User: The target is a DUF2185 domain-containing protein from a Chloroflexota bacterium.

Target sequence: MGSKQQRWPFPVGPDARAATTKRIVHEGHPILAVVHDIDGDWEFIDNGPLELDDLMLVHLAHIVEHYPEVIEFADLPPGWEARRVDATSDWRRSPLTVEPN

Starting nanobody, numbered sequentially along the chain: QVQLQESGGGLVQPGGSLRLSCAASGFTLSSYNMGWFRQAPGKEREFVAASLPRYGSTNYADSVKGRFTISTDNAKNTVYLQMNSLNSGDTAVYYCAADPSGSLGYFLPESYDYWGQGTQVTVSS

In silico complex, binder last:
């Protein structure tokens, strides 16, 4: 696994809850989107359905341990996301769409 | 200020239907996750349904899937929960909730910042 000294790079602790899919956690599907929402919560999703049965919560540390590539996005500001089309594609960062009141 | 006000609860016979309304003020419905939760006495508040504008989807707890429908009327800034084929297990106080972050944790009460006062639904045997 990674050769670098691992500091915890995220603005929330390793025990913070993150939303993800059972496909990512149990079946090793690639992460295709990383979301840092305006409340400071983190989401890691694939390109499959996002119904209740597809989702699970994990500690953020679990994601970092099994998908260390997400460390690249620890500096993603709240209200932003990073997405890619597939596991071999470049990532694109963008703000989440939020209508002002 | 953000405010949510539920209405439409009441007493209904098994197999009956009710439509709950949640009038929202202080924000535009199209930008927030809107959720319905319910709580029976002595139990924890449980997820019922949510509208997720960011993903263009609606989601339901298994126990209500196919019987309940969440919908919105943006002109009235109002969220609805159409409840069909009601049974005694649906008896609870129903709460409307709003999450401005649009979280995928839409099934968790702690994801929602704003809550209505609740409306009682009672399904008599």
């Amino acid at each position: 696994m990674g050769s670098k000294q691992q500091r915890w790079p995220f603005p929330v602790g390793p025990d913070a809850r993150a939303a993800t899919t059972k496909r990512i956690v149990h079946e090793g599907h690639p992460i295709l989107a990383v979301v840092h929402d305006i409340d400071g919560d983190w989401e890691f999703i694939d390109n499959g359905p996002l119904e209740l049965d597809d989702l699970m919560l994990v500690h953020l540390a679990h994601i970092v341990e099994h998908y260390p590539e997400v460390i690249e996005f620890a500096d993603l500001p709240p209200g932003w996301e990073a997405r890619r089309v597939d596991a071999t594609s470049d990532w694109r960062r963008s703000p989440l769409t939020v209508e002002p009141n | 200020q953000v405010q949510l006000q539920e209405s439409g609860g009441g007493l209904v016979q098994p197999g009956g239907s009710l439509r709950l309304s949640c009038a929202a003020s202080g924000f535009t419905l199209s930008s927030y996750n809107m959720g319905w939760f319910r709580q029976a006495p002595g139990k924890e508040r449980e997820f019922v349904a949510a509208s997720l504008p960011r993903y263009g989807s609606t989601n339901y707890a298994d126990s209500v899937k196919g019987r309940f429908t969440i919908s919105t009327d943006n002109a009235k800034n109002t969220v609805y929960l159409q409840m069909n084929s009601l049974n005694s297990g649906d008896t609870a106080v129903y709460y409307c909730a709003a999450d401005p972050s649009g979280s995928l944790g839409y099934f968790l009460p702690e994801s929602y910042d704003y809550w209505g006062q609740g409306t009682q639904v009672t399904v008599s045997s």

Expert: All structures and effects on binding described here are computed by a model, not measured.

User: What happens if the nanobody takes Tyr55Gly and Ser101Arg?

Expert: It becomes a poorer predicted binder. Originally, Tyr55 in CDR2 hydrogen-bonds to target Glu43 and rests against Ile45 and Leu50, while Ser101 in CDR3 hydrogen-bonds to target Asp39. The variant cannot be placed reliably, so its contacts are unknown. The starting nanobody remains the template for further replacements.

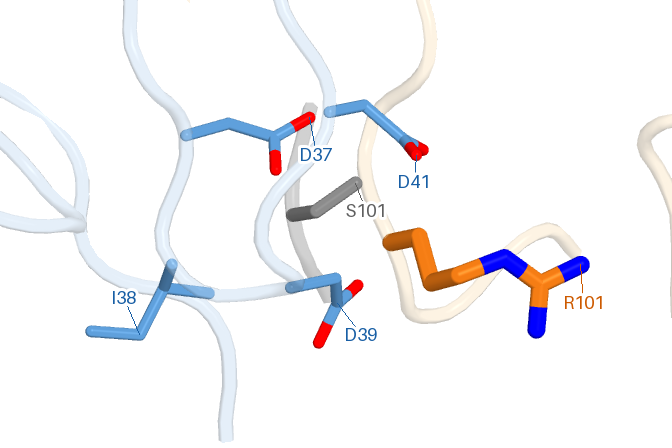
Ser101Arg near target Asp37 and Asp39, with the old side chain gray, the new one orange and the target blue. The close-ups each come from a single predicted structure, whose polar contacts are dashed; a bond that most other predictions lack is treated as absent in the text.

User: What about Arg54Asn with Ser101Ile?

Expert: That design scores below the template. Asparagine lacks the charge behind the salt bridge from CDR2's Arg54 to target Glu43, and isoleucine lacks serine's hydroxyl. Either could matter, but the model finds no trustworthy arrangement.

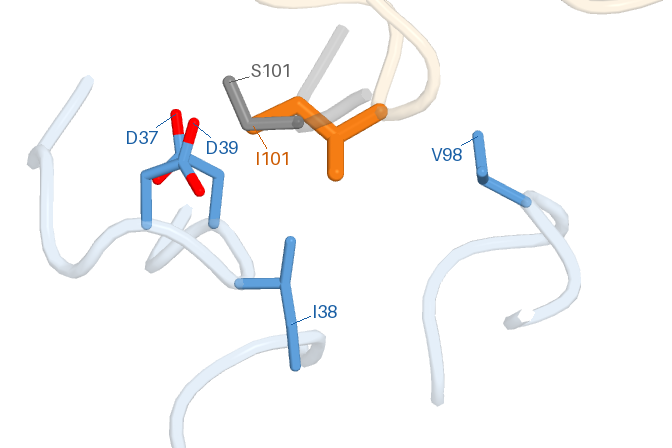
Ser101Ile near target Asp37, Ile38 and Asp39.

User: And Asn59Arg alone?

Expert: It is predicted to diminish binding. Asn59 in CDR2 only grazes target Leu50, Glu51 and Leu52. Arginine might seem suited to the glutamate, but the complex is too uncertain to explain the result.

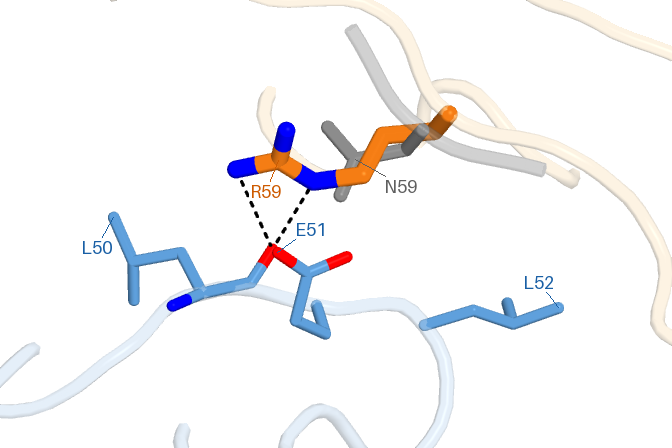
Asn59Arg beside target Leu50, Glu51 and Leu52.

User: How do Pro100Ala and Ser101Arg fare?

Expert: The design is expected to be a weaker binder. Pro100 in CDR3 brushes target Ile38, and Ser101 lies against Asp37 and Asp39. Without a dependable structure, their replacements cannot be judged separately.

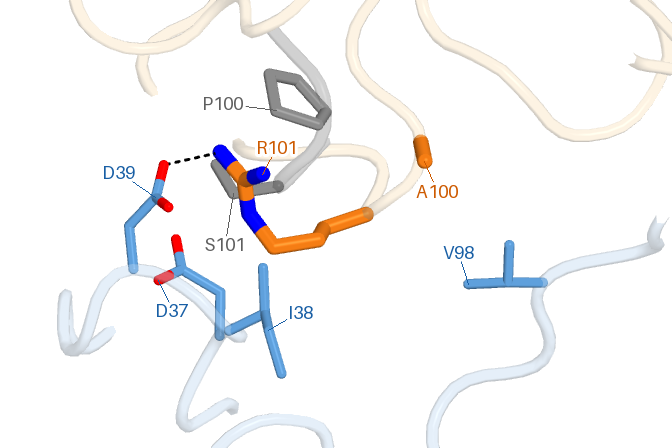
Ser101Arg and Pro100Ala near target Asp37, Ile38 and Asp39.

User: Next, Tyr32Asn with Arg54Phe?

Expert: The pair is predicted to be harmful. Tyr32 in CDR1 has no consistent partner, whereas phenylalanine cannot keep Arg54's salt bridge to target Glu43. That loss is a plausible cause, though the variant's placement is unresolved.

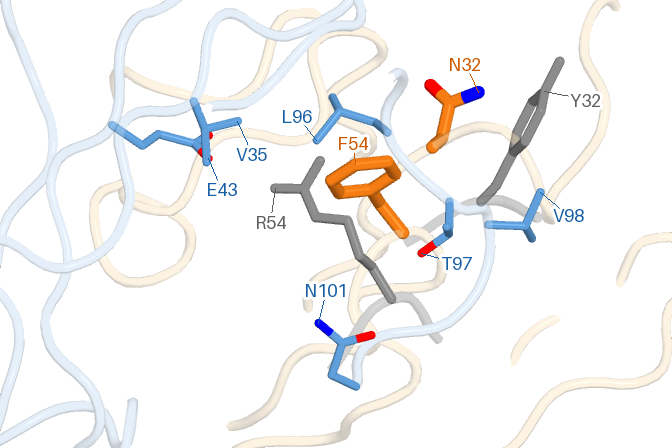
Arg54Phe and Tyr32Asn with target Glu43, Leu96 and Val98.

User: What do Pro100Lys and Gly105Arg do in CDR3?

Expert: They give a far better predicted binder, which becomes the template. Lys100 settles against target Ile38, which proline only skimmed. Where Gly105 made no lasting contact, Arg105 hydrogen-bonds to the backbone of target Arg17 and lies along Asp41 and Leu57. Binder Ser31 also reaches target Val98, although binder Leu108 and Glu110 lose their holds on Leu57 and Arg17. Long, positive side chains plausibly suit this acidic region, but the credit belongs to the pair.

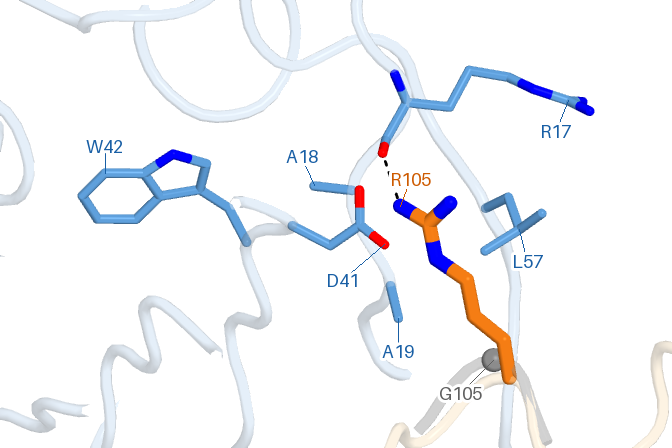
Gly105Arg among target Arg17, Asp41 and Leu57.

User: What does Tyr55Gly do by itself?

Expert: It scores far below the new template. Glycine keeps none of tyrosine's contacts with target Glu43, Ile45 and Leu50. Binder Ser31, Arg54 and Lys65 also lose contacts, suggesting that the ring steadies a wider area.

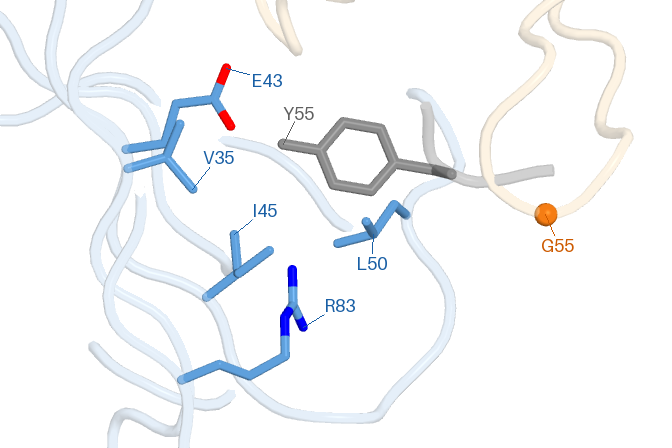
Tyr55Gly near target Glu43, Ile45 and Leu50.

User: And Leu104Ile in CDR3?

Expert: This replacement is predicted to boost binding and joins the template. Both residues make a backbone hydrogen bond to target Glu43, but isoleucine trades contact with Leu50 for Ala19 and Ile45. Binder Ser103 gains a hydrogen bond to Glu43, while Tyr55 and Ser101 lose theirs to the target. Branching closer to the backbone may fit this spot better.

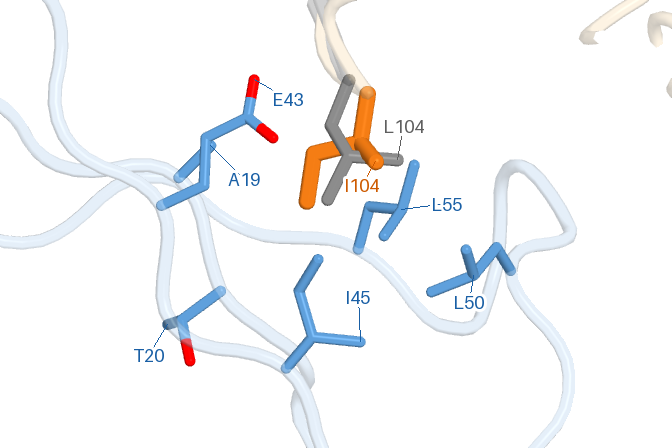
Leu104Ile among target Ala19, Glu43, Ile45 and Leu50.

User: How about Tyr32Trp with Asn59Arg?

Expert: That design is a poorer predicted binder. Trp32, like tyrosine, stays out of steady contact. Arg59 gains a salt bridge to target Glu51 and a hydrogen bond to the Leu50 backbone. These look favorable, so the contacts do not explain the drop.

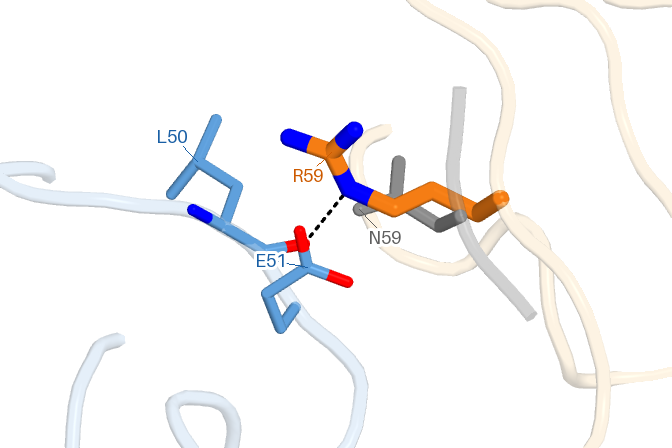
Asn59Arg beside target Leu50 and Glu51.

User: What about Tyr55Phe and Asn59Tyr?

Expert: The result is expected to be a stronger binder, and both are carried forward. Phe55 still covers target Ile45 and Leu50, and the hydroxyl it lacks had already lost its hydrogen bond. Tyr59 lies against target Leu50 and Glu51, which asparagine hardly reached. Binder Arg54 bridges to Glu43, while Ser103 loses its bond there and Ile104 leaves Ile45. Fuller coverage around Leu50 may help, though neither replacement is tested alone.

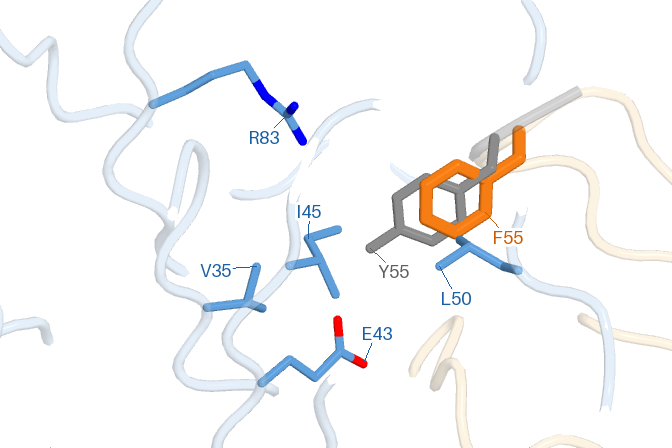
Tyr55Phe near target Glu43, Ile45 and Leu50.

User: From there, Tyr59Phe with Ser101Arg?

Expert: Together they are predicted to diminish binding. Phe59 keeps tyrosine's contacts. Ser101 now sits against target Ile38, whereas Arg101 forms salt bridges with Asp37, Asp39 and Asp41. The contacts alone do not account for the loss.

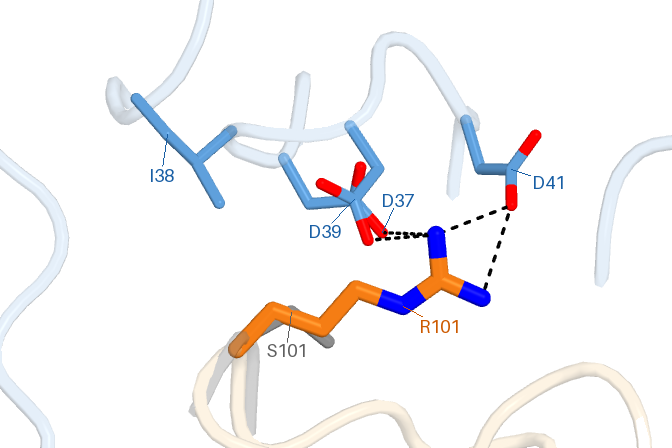
Ser101Arg among target Asp37, Ile38, Asp39 and Asp41.

User: And Ser31Thr with Tyr106Phe?

Expert: The design scores about level with the template, which is retained. In CDR1, Thr31 keeps target Val98 and exchanges Glu99 for Pro100. In CDR3, Phe106 still meets target Leu52 and Leu55 but loses the hydrogen bonds to the Leu50 and Leu52 backbone. Binder Tyr59 picks up a bond to Leu50, perhaps compensating.

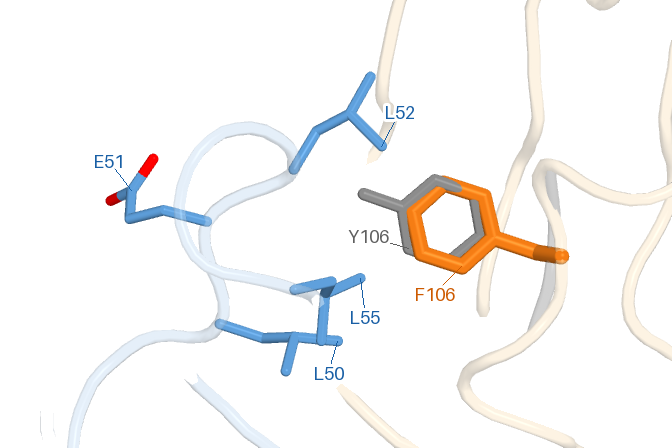
Tyr106Phe beside target Leu50, Leu52 and Leu55.

User: What of Ser31Val with Ser101Tyr?

Expert: This is a much poorer predicted binder. Val31 keeps target Val98 but loses Glu99, and Tyr101 touches Ile38 as serine does. Such modest differences leave the large drop unexplained.

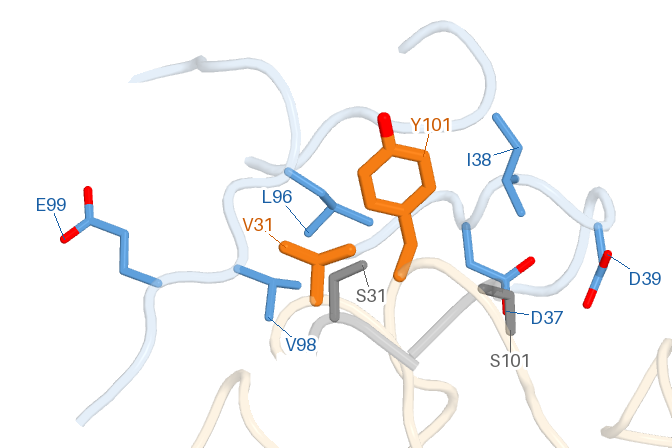
Ser101Tyr and Ser31Val with target Ile38, Val98 and Glu99.

User: And Ser31Thr with Ser101Arg?

Expert: The combination is predicted to be harmful. Thr31 leaves target Val98 and Glu99, only grazing Thr97, and binder Arg54 loses Leu96. Arg101 gives up target Ile38 for salt bridges to Asp39 and Asp41. Every design that enlarges residue 101 has scored lower, hinting that it should stay small, though each carries another replacement.

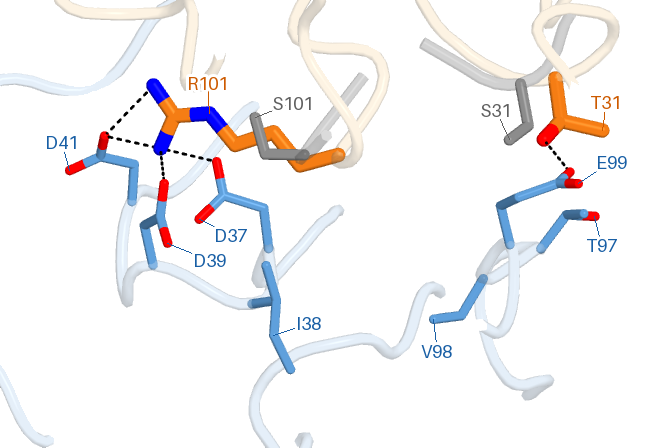
Ser101Arg and Ser31Thr with target Asp39, Asp41, Thr97 and Val98.

User: What does Phe55Arg do?

Expert: It gives a weaker expected binder. Arginine keeps target Leu50 but loses Ile45 and brings a positive charge near target Arg83. This patch seems to prefer an uncharged ring.

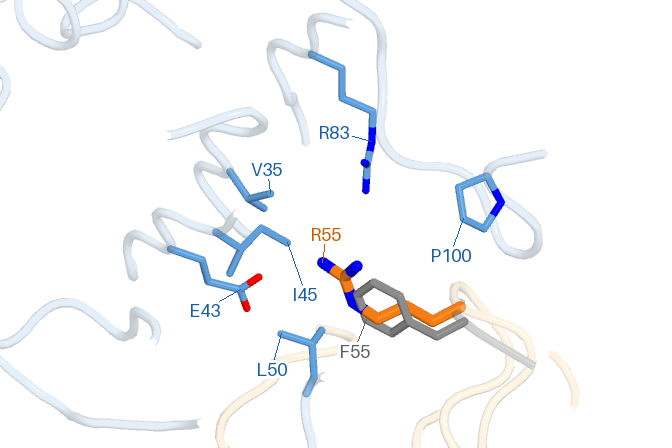
Phe55Arg near target Ile45, Leu50 and Arg83.

User: And Tyr59Phe alone?

Expert: It is predicted to be harmless, with no clear gain, so the template keeps tyrosine. Either ring lies against target Leu50 and Glu51, making the hydroxyl look dispensable. This points to Arg101 as the likely problem when it accompanied Phe59.

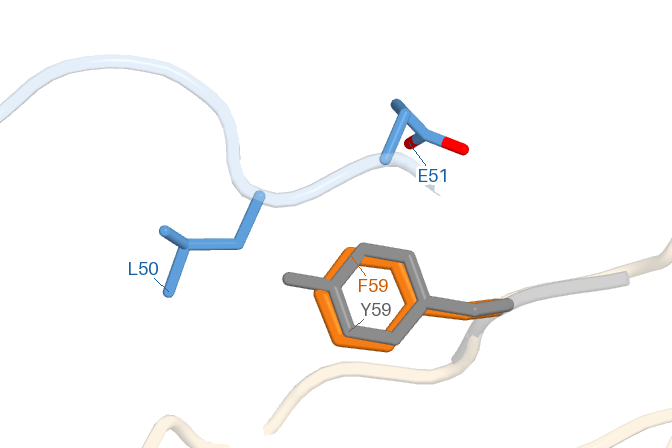
Tyr59Phe beside target Leu50 and Glu51.

User: How do Phe55Tyr and Arg105Glu fare?

Expert: They score far below the template. Tyr55 retains target Ile45 and Leu50. Glu105 forms a salt bridge with target Arg17, but loses arginine's hydrogen bond to that residue's backbone and its salt bridge to Asp41. Since earlier templates accommodate Tyr55, the charge reversal is the likelier cause.

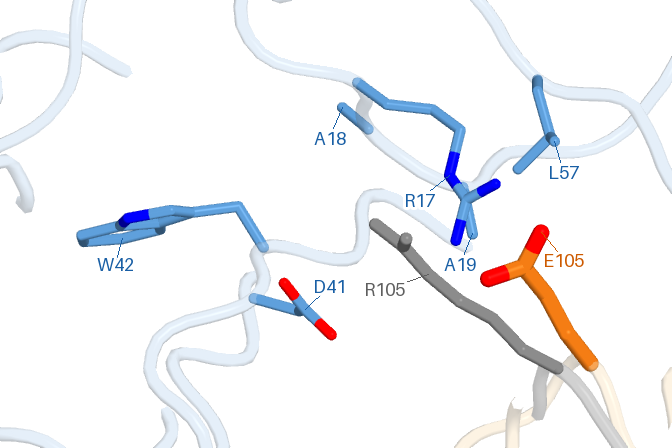
Arg105Glu among target Arg17, Ala19, Asp41 and Leu57.

User: What about Leu108Tyr in CDR3?

Expert: It is a poorer predicted binder. Tyrosine presses against target Leu57, which leucine only brushes, but binder Arg105 loses its salt bridge to target Asp41. The ring may disturb Arg105, which also uses Leu57.

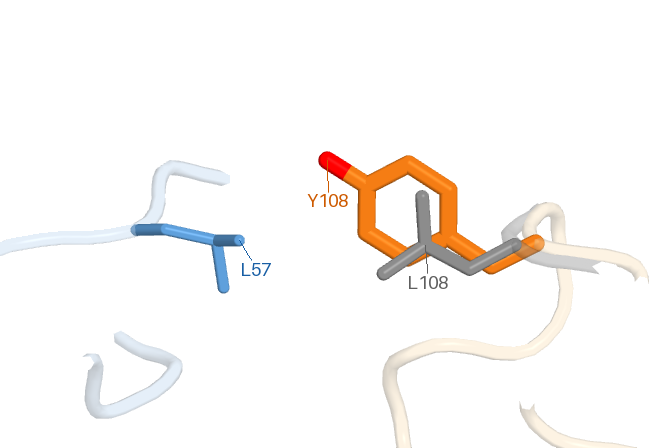
Leu108Tyr beside target Leu57.

User: Which design is best overall?

Expert: The template carrying Tyr55Phe, Asn59Tyr, Pro100Lys, Leu104Ile and Gly105Arg. It is a far better predicted binder than the start, with a confidently modelled interface.

Its sequence: QVQLQESGGGLVQPGGSLRLSCAASGFTLSSYNMGWFRQAPGKEREFVAASLPRFGSTYYADSVKGRFTISTDNAKNTVYLQMNSLNSGDTAVYYCAADKSGSIRYFLPESYDYWGQGTQVTVSS

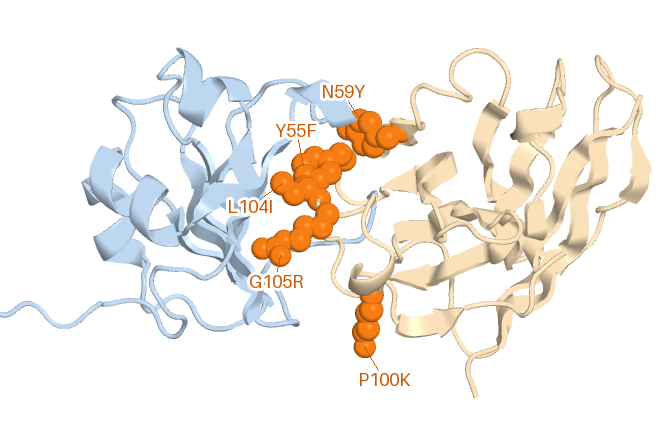
The final complex, with the target pale blue, the binder pale orange and side chains that differ from the start as orange spheres.

User: What does this target want from a binder?

Expert: The predictions favor uncharged rings at binder positions 55 and 59, covering target Ile45, Leu50 and Glu51, and isoleucine at 104 against Ala19 and Glu43. The binder's aromatic residues 47, 106 and 107 meet target Leu52, the latter two also reaching Leu55. The hydroxyls at 59 and 106 appear optional.

The best design places binder Arg54 by target Glu43, Lys65 by Glu51 and Arg105 by Asp41, with Lys100 against Ile38. Lys100 and Arg105 bring the largest predicted gain, as a pair.

The predictions argue against glycine or arginine at 55, arginine at 59 and tyrosine at 108. From combined replacements, they also suggest keeping Arg54 and a small residue at 101, and avoiding glutamate at 105. Extra salt bridges alone do not ensure a better predicted binder here.